# Fitting a helical minibinder to an ArsR family regulator

The site on this ArsR family transcriptional regulator, from Comamonadaceae, is a largely hydrophobic, helical surface interrupted by arginine, aspartate and lysine. A binder has to cover the nonpolar side chains closely while accommodating those charges, since burying an unpaired charge costs water interactions that packing may not repay.

Target sequence: MTSPRETAAAACIDALDSAFFKALSEPARVAILRVLVLQGRADVGSIAEQVPQDRSVVARHLQVLERARILRSETEGRHTFYAIDGDGVLEQMKALTTLLQTLQPLCCPR

Starting binder, 65 residues in three helices: MSEKEELEEAVKELREKVLEAVEKSSPMKSVMLELNFIAAEKAVKKGDFEDAKLFIKKVKELLKQ

Backbone model:
């Protein structure tokens, strides 16, 4: 790949293949994200009551979202609570915005 | 009213609209709404007002679609 357009397209493809977007490619994880946007903070059991998947599947989805820095967790007693990792999301959204701004002039020259 | 207070109010107003829109949006639009809203809210809290305005604008654009 030798052109600026081809280079930007490859970077966009790499960003979409990132752990961040892979974590959100699954509808079940998007539904879990919505629960936490609404409630701010919830344990695994509470989340599982609001989505179709059972508790063990929900727990695995939450771990994927945490590894992607979309959620963060805290253990209090016997419960693990999840909340949105605002810093992680903001950092990654800023990076994506910068990439798309670079791509826009190459796609649609002014 | 301070710029932070203005942006905090904008985020508060958008929150309810985002939650309503997510209920009736495709999975992709829901992700875009949620991520841009989360970024906007966090940017306001950090005092990153240029970033906050960017993500608030994105949320408003998505809500119009």
């Amino acid at each position: 790949m030798t052109s600026p357009r081809e280079t930007a397209a490859a970077a966009c493809i790499d960003a979409l293949d990132s752990a961040f977007f892979k974590a959100l490619s699954e509808p079940a994880r998007v539904a879990i994200l919505r629960v936490l946007v609404l409630q701010g903070r919830a344990d695994v059991g509470s989340i599982a009551e609001q989505v179709p998947q059972d508790r063990s599947v929900v727990a695995r989805h939450l771990q994927v979202l945490e590894r992607a820095r979309i959620l963060r967790s805290e253990t209090e007693g016997r419960h693990t609570f999840y909340a949105i990792d605002g810093d992680g999301v903001l950092e990654q959204m800023k990076a994506l915005t910068t990439l798309l701004q670079t791509l826009q002039p190459l796609c649609c020259p002014r | 009213m301070s710029e932070k207070e203005e942006l905090e109010e904008a985020v508060k107003e958008l929150r309810e609209k985002v939650l309503e829109a997510v209920e009736k949006s495709s999975p992709m639009k829901s992700v875009m709404l949620e991520l841009n809203f989360i970024a906007a809210e966090k940017a306001v809290k950090k005092g990153d007002f240029e970033d906050a305005k960017l993500f608030i604008k994105k949320v408003k654009e998505l809500l119009k679609q």

All structures here are computed, and every effect on binding is judged by a model's score for the interface, with nothing measured.

Initially, the binder's first helix lies against target Arg34, Val37 and Leu38. Its second crosses the nonpolar patch that includes target Phe20, Leu24, Ile84, Val89 and Met93, and its third meets target Leu90, Met93, Lys94 and Thr97. Each round edits the running best and is compared with it.

## Round 1

I38Y and F55M together are strongly disfavored by the calculation, which finds no reliable placement for the binder. Binder Ile38, on helix 2, normally sits against target Val37, Ile84 and Val89, while binder Phe55, on helix 3, covers target Leu90, Met93 and Lys94. Tyrosine may be too bulky for the first spot and methionine a poor substitute for a flat ring, but the effects cannot be separated.

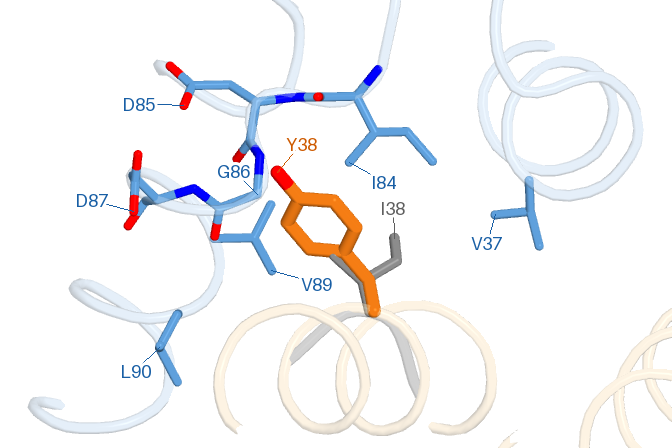
I38Y laid onto the earlier pose near target Val37, Ile84 and Val89, with the old side chain gray, the new one orange and target residues blue. These views use one predicted model apiece and draw its polar contacts as dashes; the description keeps to bonds found in a majority of the models.

## Round 2

With V22L and F55Y, predicted affinity decreases sharply. No dependable complex emerges, so only the old contacts can guide us. Binder Val22, on helix 1, rests on target Arg34, where leucine might crowd its neighbors. Tyrosine keeps the ring at binder position 55 but adds a hydroxyl that may lack room or a partner.

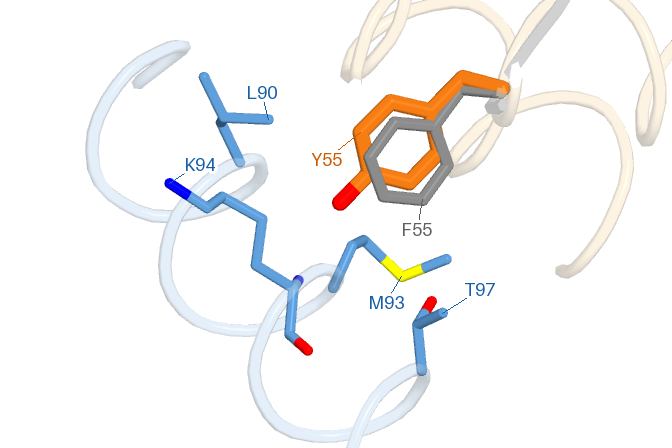
F55Y overlaid on the earlier pose beside target Leu90, Met93, Lys94 and Thr97.

## Round 3

The combination R15Y, E23K, A39R and K42Y is far inferior by the score, and its docking is uncertain. It removes binder Arg15's hydrogen bonds to the backbone of target Val37 and Leu38, along with two salt bridges, binder Glu23 to target Arg34 and binder Lys42 to target Asp87. It also puts a long, charged side chain where binder Ala39 meets target Leu90 and Met93. Any of these could contribute.

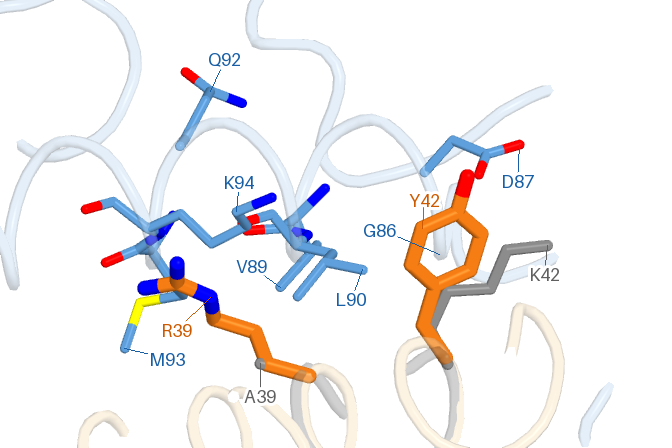
K42Y and A39R on the earlier pose, with target Asp87, Leu90 and Met93.

## Round 4

L35F paired with F55H brings a large decrease in predicted affinity and leaves the binding mode unresolved. Binder Leu35 lies in the middle of helix 2, against target Phe20, Leu24 and Met93, and a rigid ring may not fit there. Histidine at binder position 55 is smaller and more polar than phenylalanine, plausibly a poorer cover for target Leu90 and Met93.

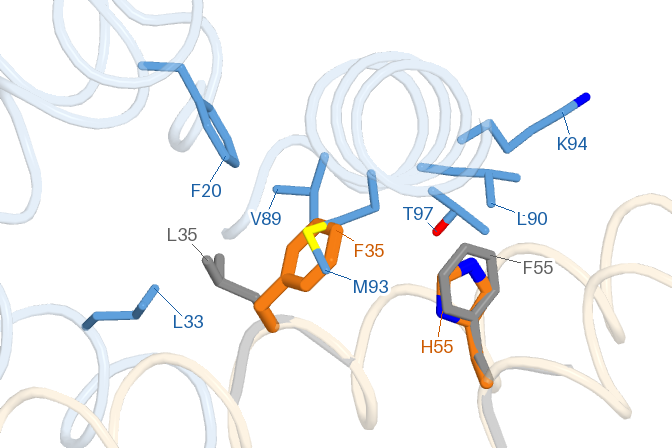
L35F and F55H on the earlier pose among target Phe20, Leu90 and Met93.

## Round 5

P27L and K42W are favored by the calculation, and both are carried forward. At the start of helix 2, binder Pro27 only grazes target Val30, whereas leucine nestles against target Ser25, Pro27 and Val30. Farther along, binder Trp42 gives up lysine's salt bridge to target Asp87 and its contact with target Leu90, lying instead on target Ile84 and Gly86. Glycine leaves backbone exposed, which can suit a flat indole.

Binder Leu19 and Glu34 also gain hydrogen bonds with target Arg34, though two packing contacts elsewhere disappear. Wider nonpolar coverage is a reasonable explanation, with neither edit isolated.

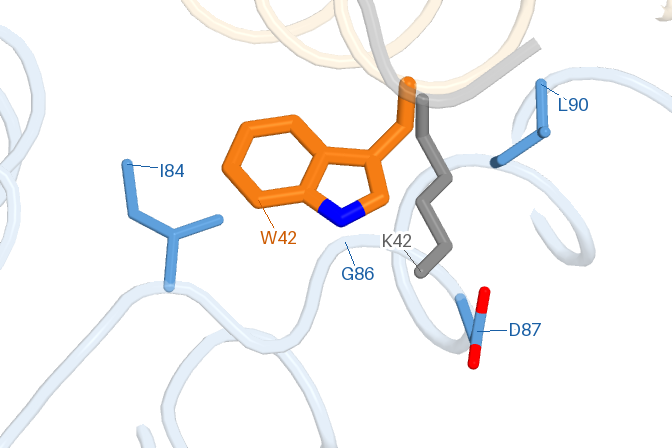
K42W beside target Ile84, Gly86, Asp87 and Leu90.

## Round 6

L27P and E34K make a design that is much inferior by the score. The restored proline leaves the patch around target Pro27 and touches target Arg34 instead. Binder Glu34 had packed against target Leu33 and Arg34 and hydrogen-bonded to the latter's backbone, but lysine meets only target Val37. Binder Arg15 and Leu19 lose their hydrogen bonds too. A positive charge near target Arg34 may be unsettling this end, on top of the lost leucine packing.

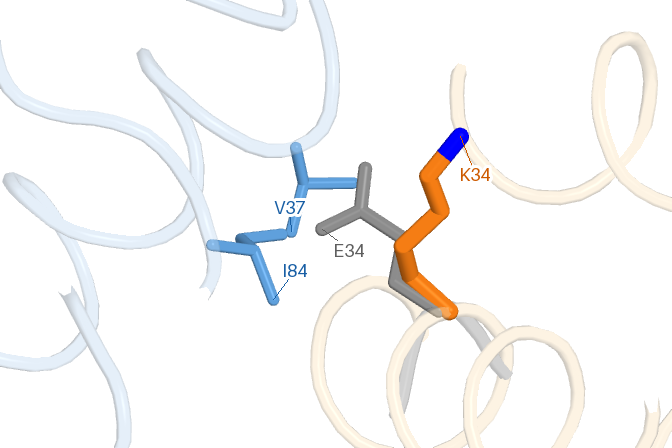
E34K near target Val37 and Ile84, with the old binder laid onto the new pose.

## Round 7

For E23Q, A39E, A43E and D48A, predicted affinity decreases steeply, with no trustworthy arrangement of the two proteins. Binder Ala39 and Ala43 face target Met93 and Leu90 respectively, so glutamates would probably push charge against nonpolar surface. Glutamine also forfeits binder Glu23's salt bridge. Binder Asp48, in a loop, had only brushed target Leu90 and Lys94.

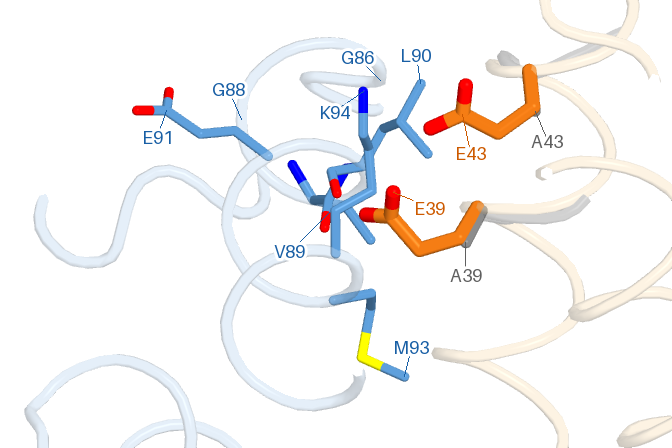
A39E and A43E on the earlier pose near target Val89, Leu90 and Met93.

## Round 8

F37L with F55L is heavily disfavored by the calculation, and the model cannot place the binder with confidence. Binder Phe37 had rested on target Val37, and binder Phe55 on target Leu90, Met93 and Lys94. Both replacements remain hydrophobic, which suggests that ring size or shape matters in at least one position.

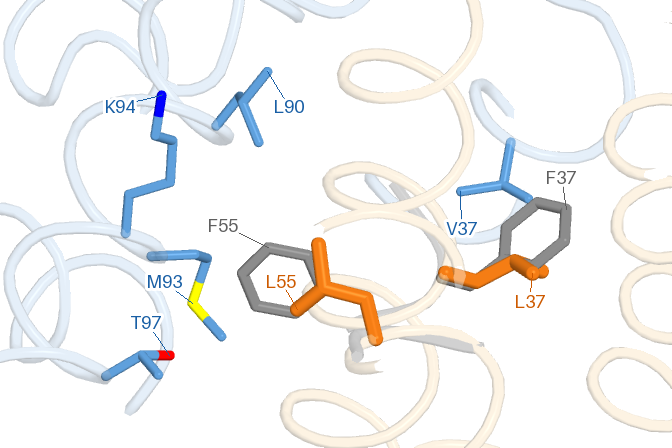
F55L and F37L on the earlier pose, with target Val37, Leu90, Met93 and Lys94.

## Round 9

V31L and W42K leave the design far inferior by the score, without a convincing complex. Binder Val31 touches target Leu24, and leucine branches farther from the backbone, perhaps awkwardly. Returning to lysine removes the indole from target Ile84 and Gly86. The starting binder docks with that lysine, however, so the reversion alone is an incomplete explanation.

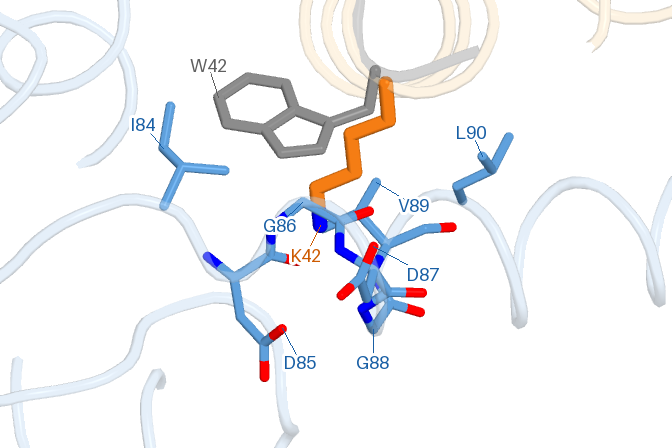
W42K on the earlier pose beside target Ile84, Gly86 and Asp87.

## Round 10

After R15E and A43L, predicted affinity decreases greatly and the binder's position becomes uncertain. Binder Arg15 donates hydrogen bonds to the backbone of target Val37 and Leu38, something a glutamate carboxylate cannot do. Leucine at binder position 43 may also need more room than alanine has against target Leu90.

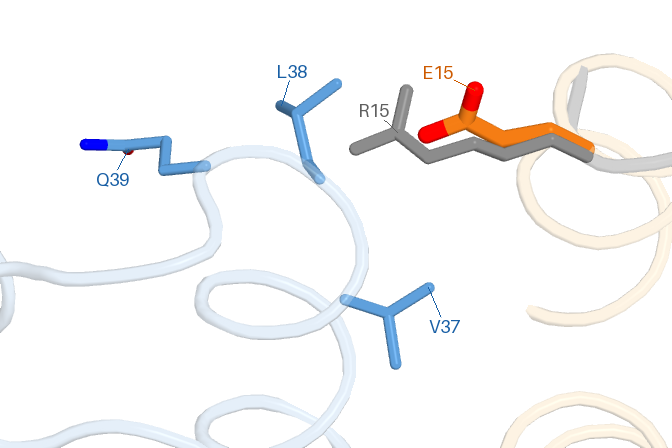
R15E on the earlier pose near target Val37, Leu38 and Gln39.

## Round 11

The set R15E, E34L, L35N and A39V is strongly disfavored by the calculation, yielding no credible docking. Besides sacrificing binder Arg15's hydrogen bonds, it puts a polar amide where binder Leu35 now contacts target Phe20, Phe21, Leu24 and Met93. Valine adds bulk at binder position 39, against target Met93, and leucine removes binder Glu34's hydrogen bond to target Arg34. The result says little about any one edit.

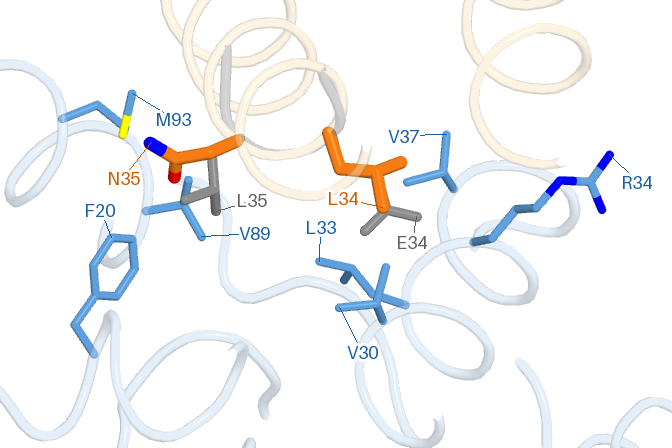
L35N and E34L on the earlier pose among target Phe20, Leu33, Arg34 and Met93.

## Round 12

L35A and I38A cause a large decrease in predicted affinity, and no binding mode stands out. Binder Leu35 reaches the patch around target Phe20 and Leu24, while binder Ile38 spans target Leu33, Val37, Ile84 and Val89. Shortening both to methyl groups probably hollows out the center of the interface.

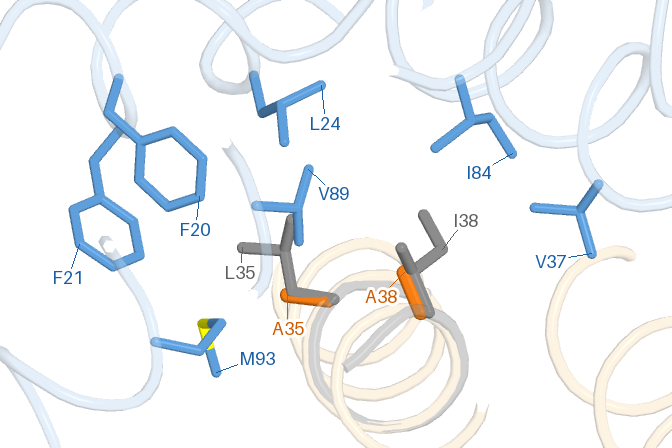
L35A and I38A on the earlier pose, with target Phe20, Leu24, Val37 and Ile84.

## Round 13

M1Q, V31M, M32F and N36Y produce a design that is superior by the score and becomes the running best. Binder Met31 keeps valine's contact with target Leu24 and extends to target Phe21, plausibly helped by its long, flexible chain. Binder Phe32 also meets target Phe21, where the old methionine made no lasting contact. Binder Tyr36 settles on target Met93, which asparagine had only skimmed, and binder Asp48 gains a salt bridge to target Lys94.

Binder position 1 has no stable target contact before or after. The gain therefore probably comes from the helix 2 edits, in unknown shares.

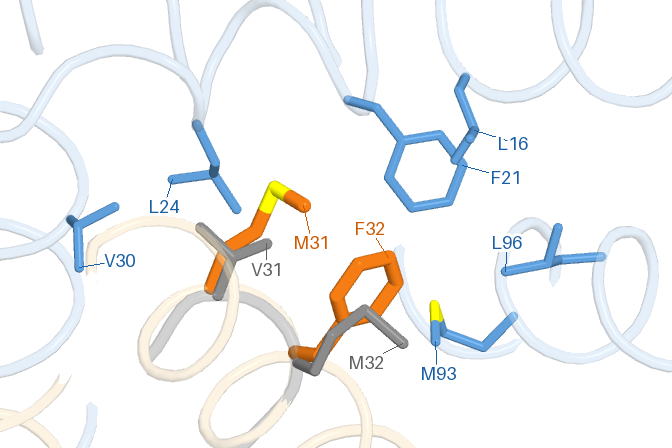
V31M and M32F near target Phe21, Leu24 and Met93.

## Round 14

Combining A39V and F55T is markedly disfavored by the calculation, and the docking is again unreliable. Both original binder residues touch target Met93. Valine may crowd it from helix 2, while the small, polar threonine probably uncovers it from helix 3, along with target Leu90.

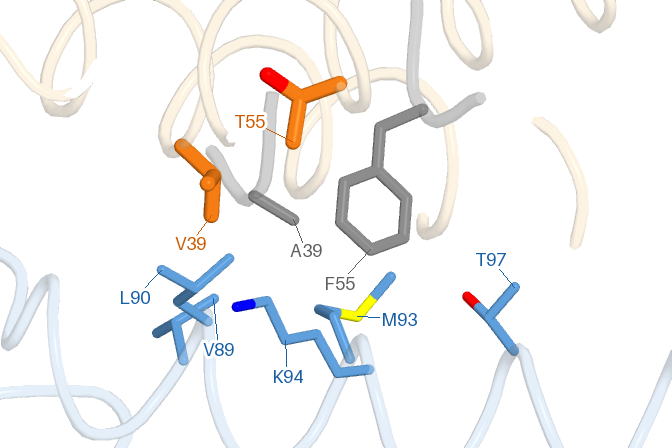
A39V and F55T beside target Leu90, Met93 and Lys94.

## Round 15

F37L and F55V give a variant far inferior by the score. The binder shifts on the target, with its Leu37 no longer holding target Val37 and its Val55 scarcely reaching target Leu90, Met93 and Lys94. Binder Met31 and Phe32 pick up contacts, but the hydrogen bonds from binder Arg15 and Leu19 vanish. The rings may help keep the binder in register, although, as in round 8, both change together.

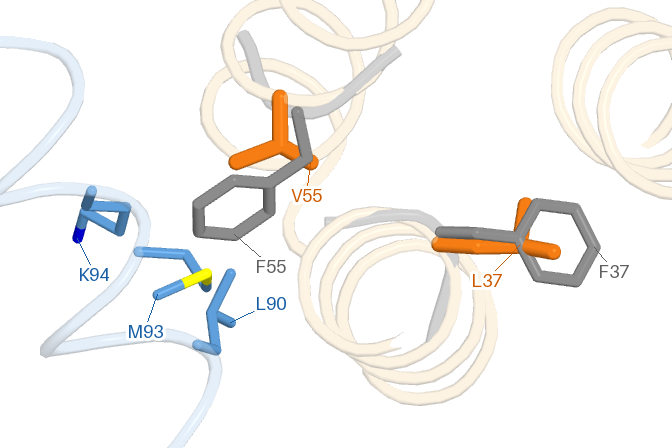
F55V and F37L, with target Leu90, Met93 and Lys94 drawn and the old binder laid onto the new pose.

## Round 16

With E23K and L54Y, predicted affinity is essentially unchanged, and the running best stays. Binder Lys23 still lies against target Arg34, although a salt bridge has become a close pair of positive charges, and binder Leu19 loses its packing there. Binder Tyr54 contacts target Thr97 just as leucine did. Either the salt bridge contributes little or tyrosine offsets its loss.

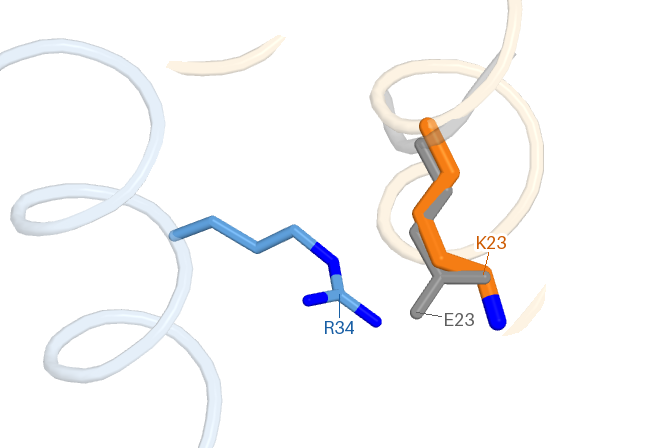
E23K next to target Arg34.

## Round 17

On making V22A and E34L, predicted affinity increases, and both edits are kept. Binder Ala22 largely withdraws from target Arg34, and binder Leu19 stops packing against that residue. Binder Leu34 gives up glutamate's hydrogen bond and its contact with target Val30, but retains target Leu33 and Arg34 and adds target Val37.

Leucine plausibly suits these nonpolar neighbors, including the arginine's aliphatic stem, and alanine may make room. E34L also appeared in round 11, so that loss more likely reflects its companion edits or the different background.

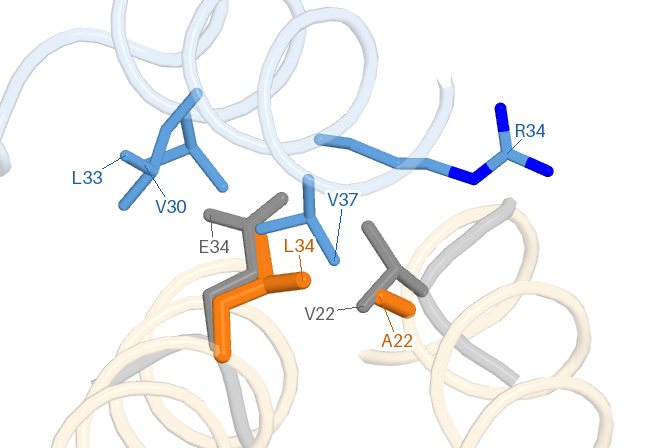
E34L and V22A around target Val30, Leu33, Arg34 and Val37.

## Round 18

E23L, L27K, I38M and L54V are disfavored by the calculation and are not retained. Binder Leu23 touches target Arg34 without a salt bridge, and binder Val54 makes only glancing contact with target Thr97 and Gln101. Binder Lys27 keeps leucine's neighbors and adds a hydrogen bond to target Ser25's backbone, while binder Met38 keeps all of isoleucine's. Weaker helix 3 packing may contribute, but the contacts do not single out a cause.

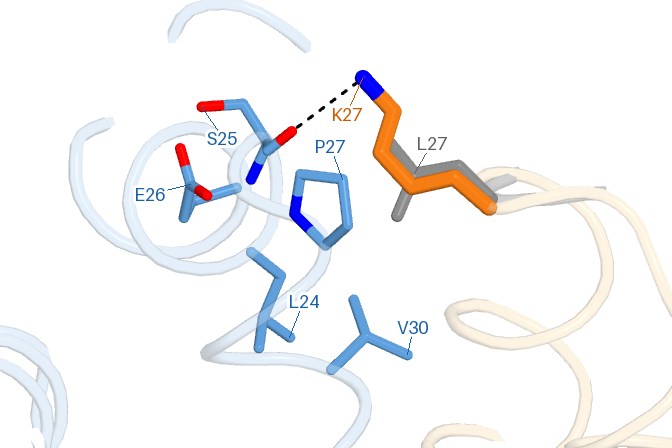
L27K beside target Ser25, Pro27 and Val30.

## What the predictions favor

The overall best is the round 17 design, which has a confidently modelled interface and is far superior to the start by the score. It carries M1Q, V22A, P27L, V31M, M32F, E34L, N36Y and K42W.

Final binder: QSEKEELEEAVKELREKVLEAAEKSSLMKSMFLLLYFIAAEWAVKKGDFEDAKLFIKKVKELLKQ

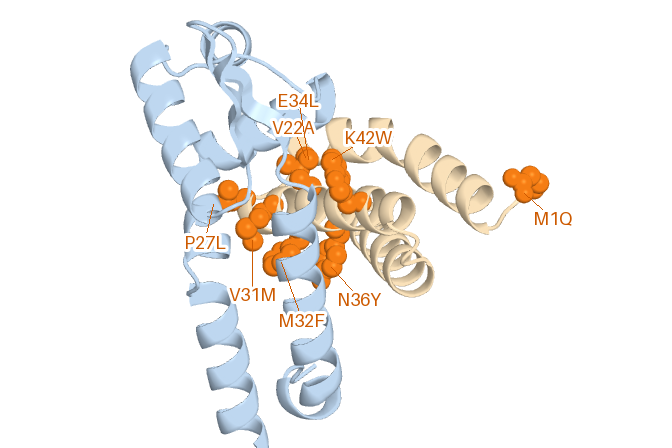
The whole final complex, with the target pale blue, the binder pale orange and side chains that differ from the start as orange spheres.

Because edits always come in groups, the preferences at single positions are inferences. The predictions favor a broad hydrophobic face on helix 2, centered on the aliphatic binder Leu35 and Ile38. Around these, they favor binder Leu27 against target Pro27 and Val30, binder Met31 and Phe32 against target Phe21, and binder Leu34 against target Leu33 and Val37. Aromatic rings suit binder positions 36, 37 and 42, over target Met93, Val37 and Gly86 respectively. On helix 3, every variant replacing binder Phe55 fares far worse.

Polar contacts frame this face. Binder Arg15 hydrogen-bonds to the backbone of target Val37 and Leu38, binder Lys46 pairs with target Asp87, and binder Asp48 and Asp51 pair with target Lys94. The bridge from binder Glu23 to target Arg34 appears more negotiable.

The calculations argue against bulk or charge at binder Ala39 and Ala43, shrinking or greatly enlarging binder Leu35 and Ile38, lysine at binder position 34, and giving up binder Arg15 or the Phe55 ring. They favor keeping that center intact and extending nonpolar contact outward from it.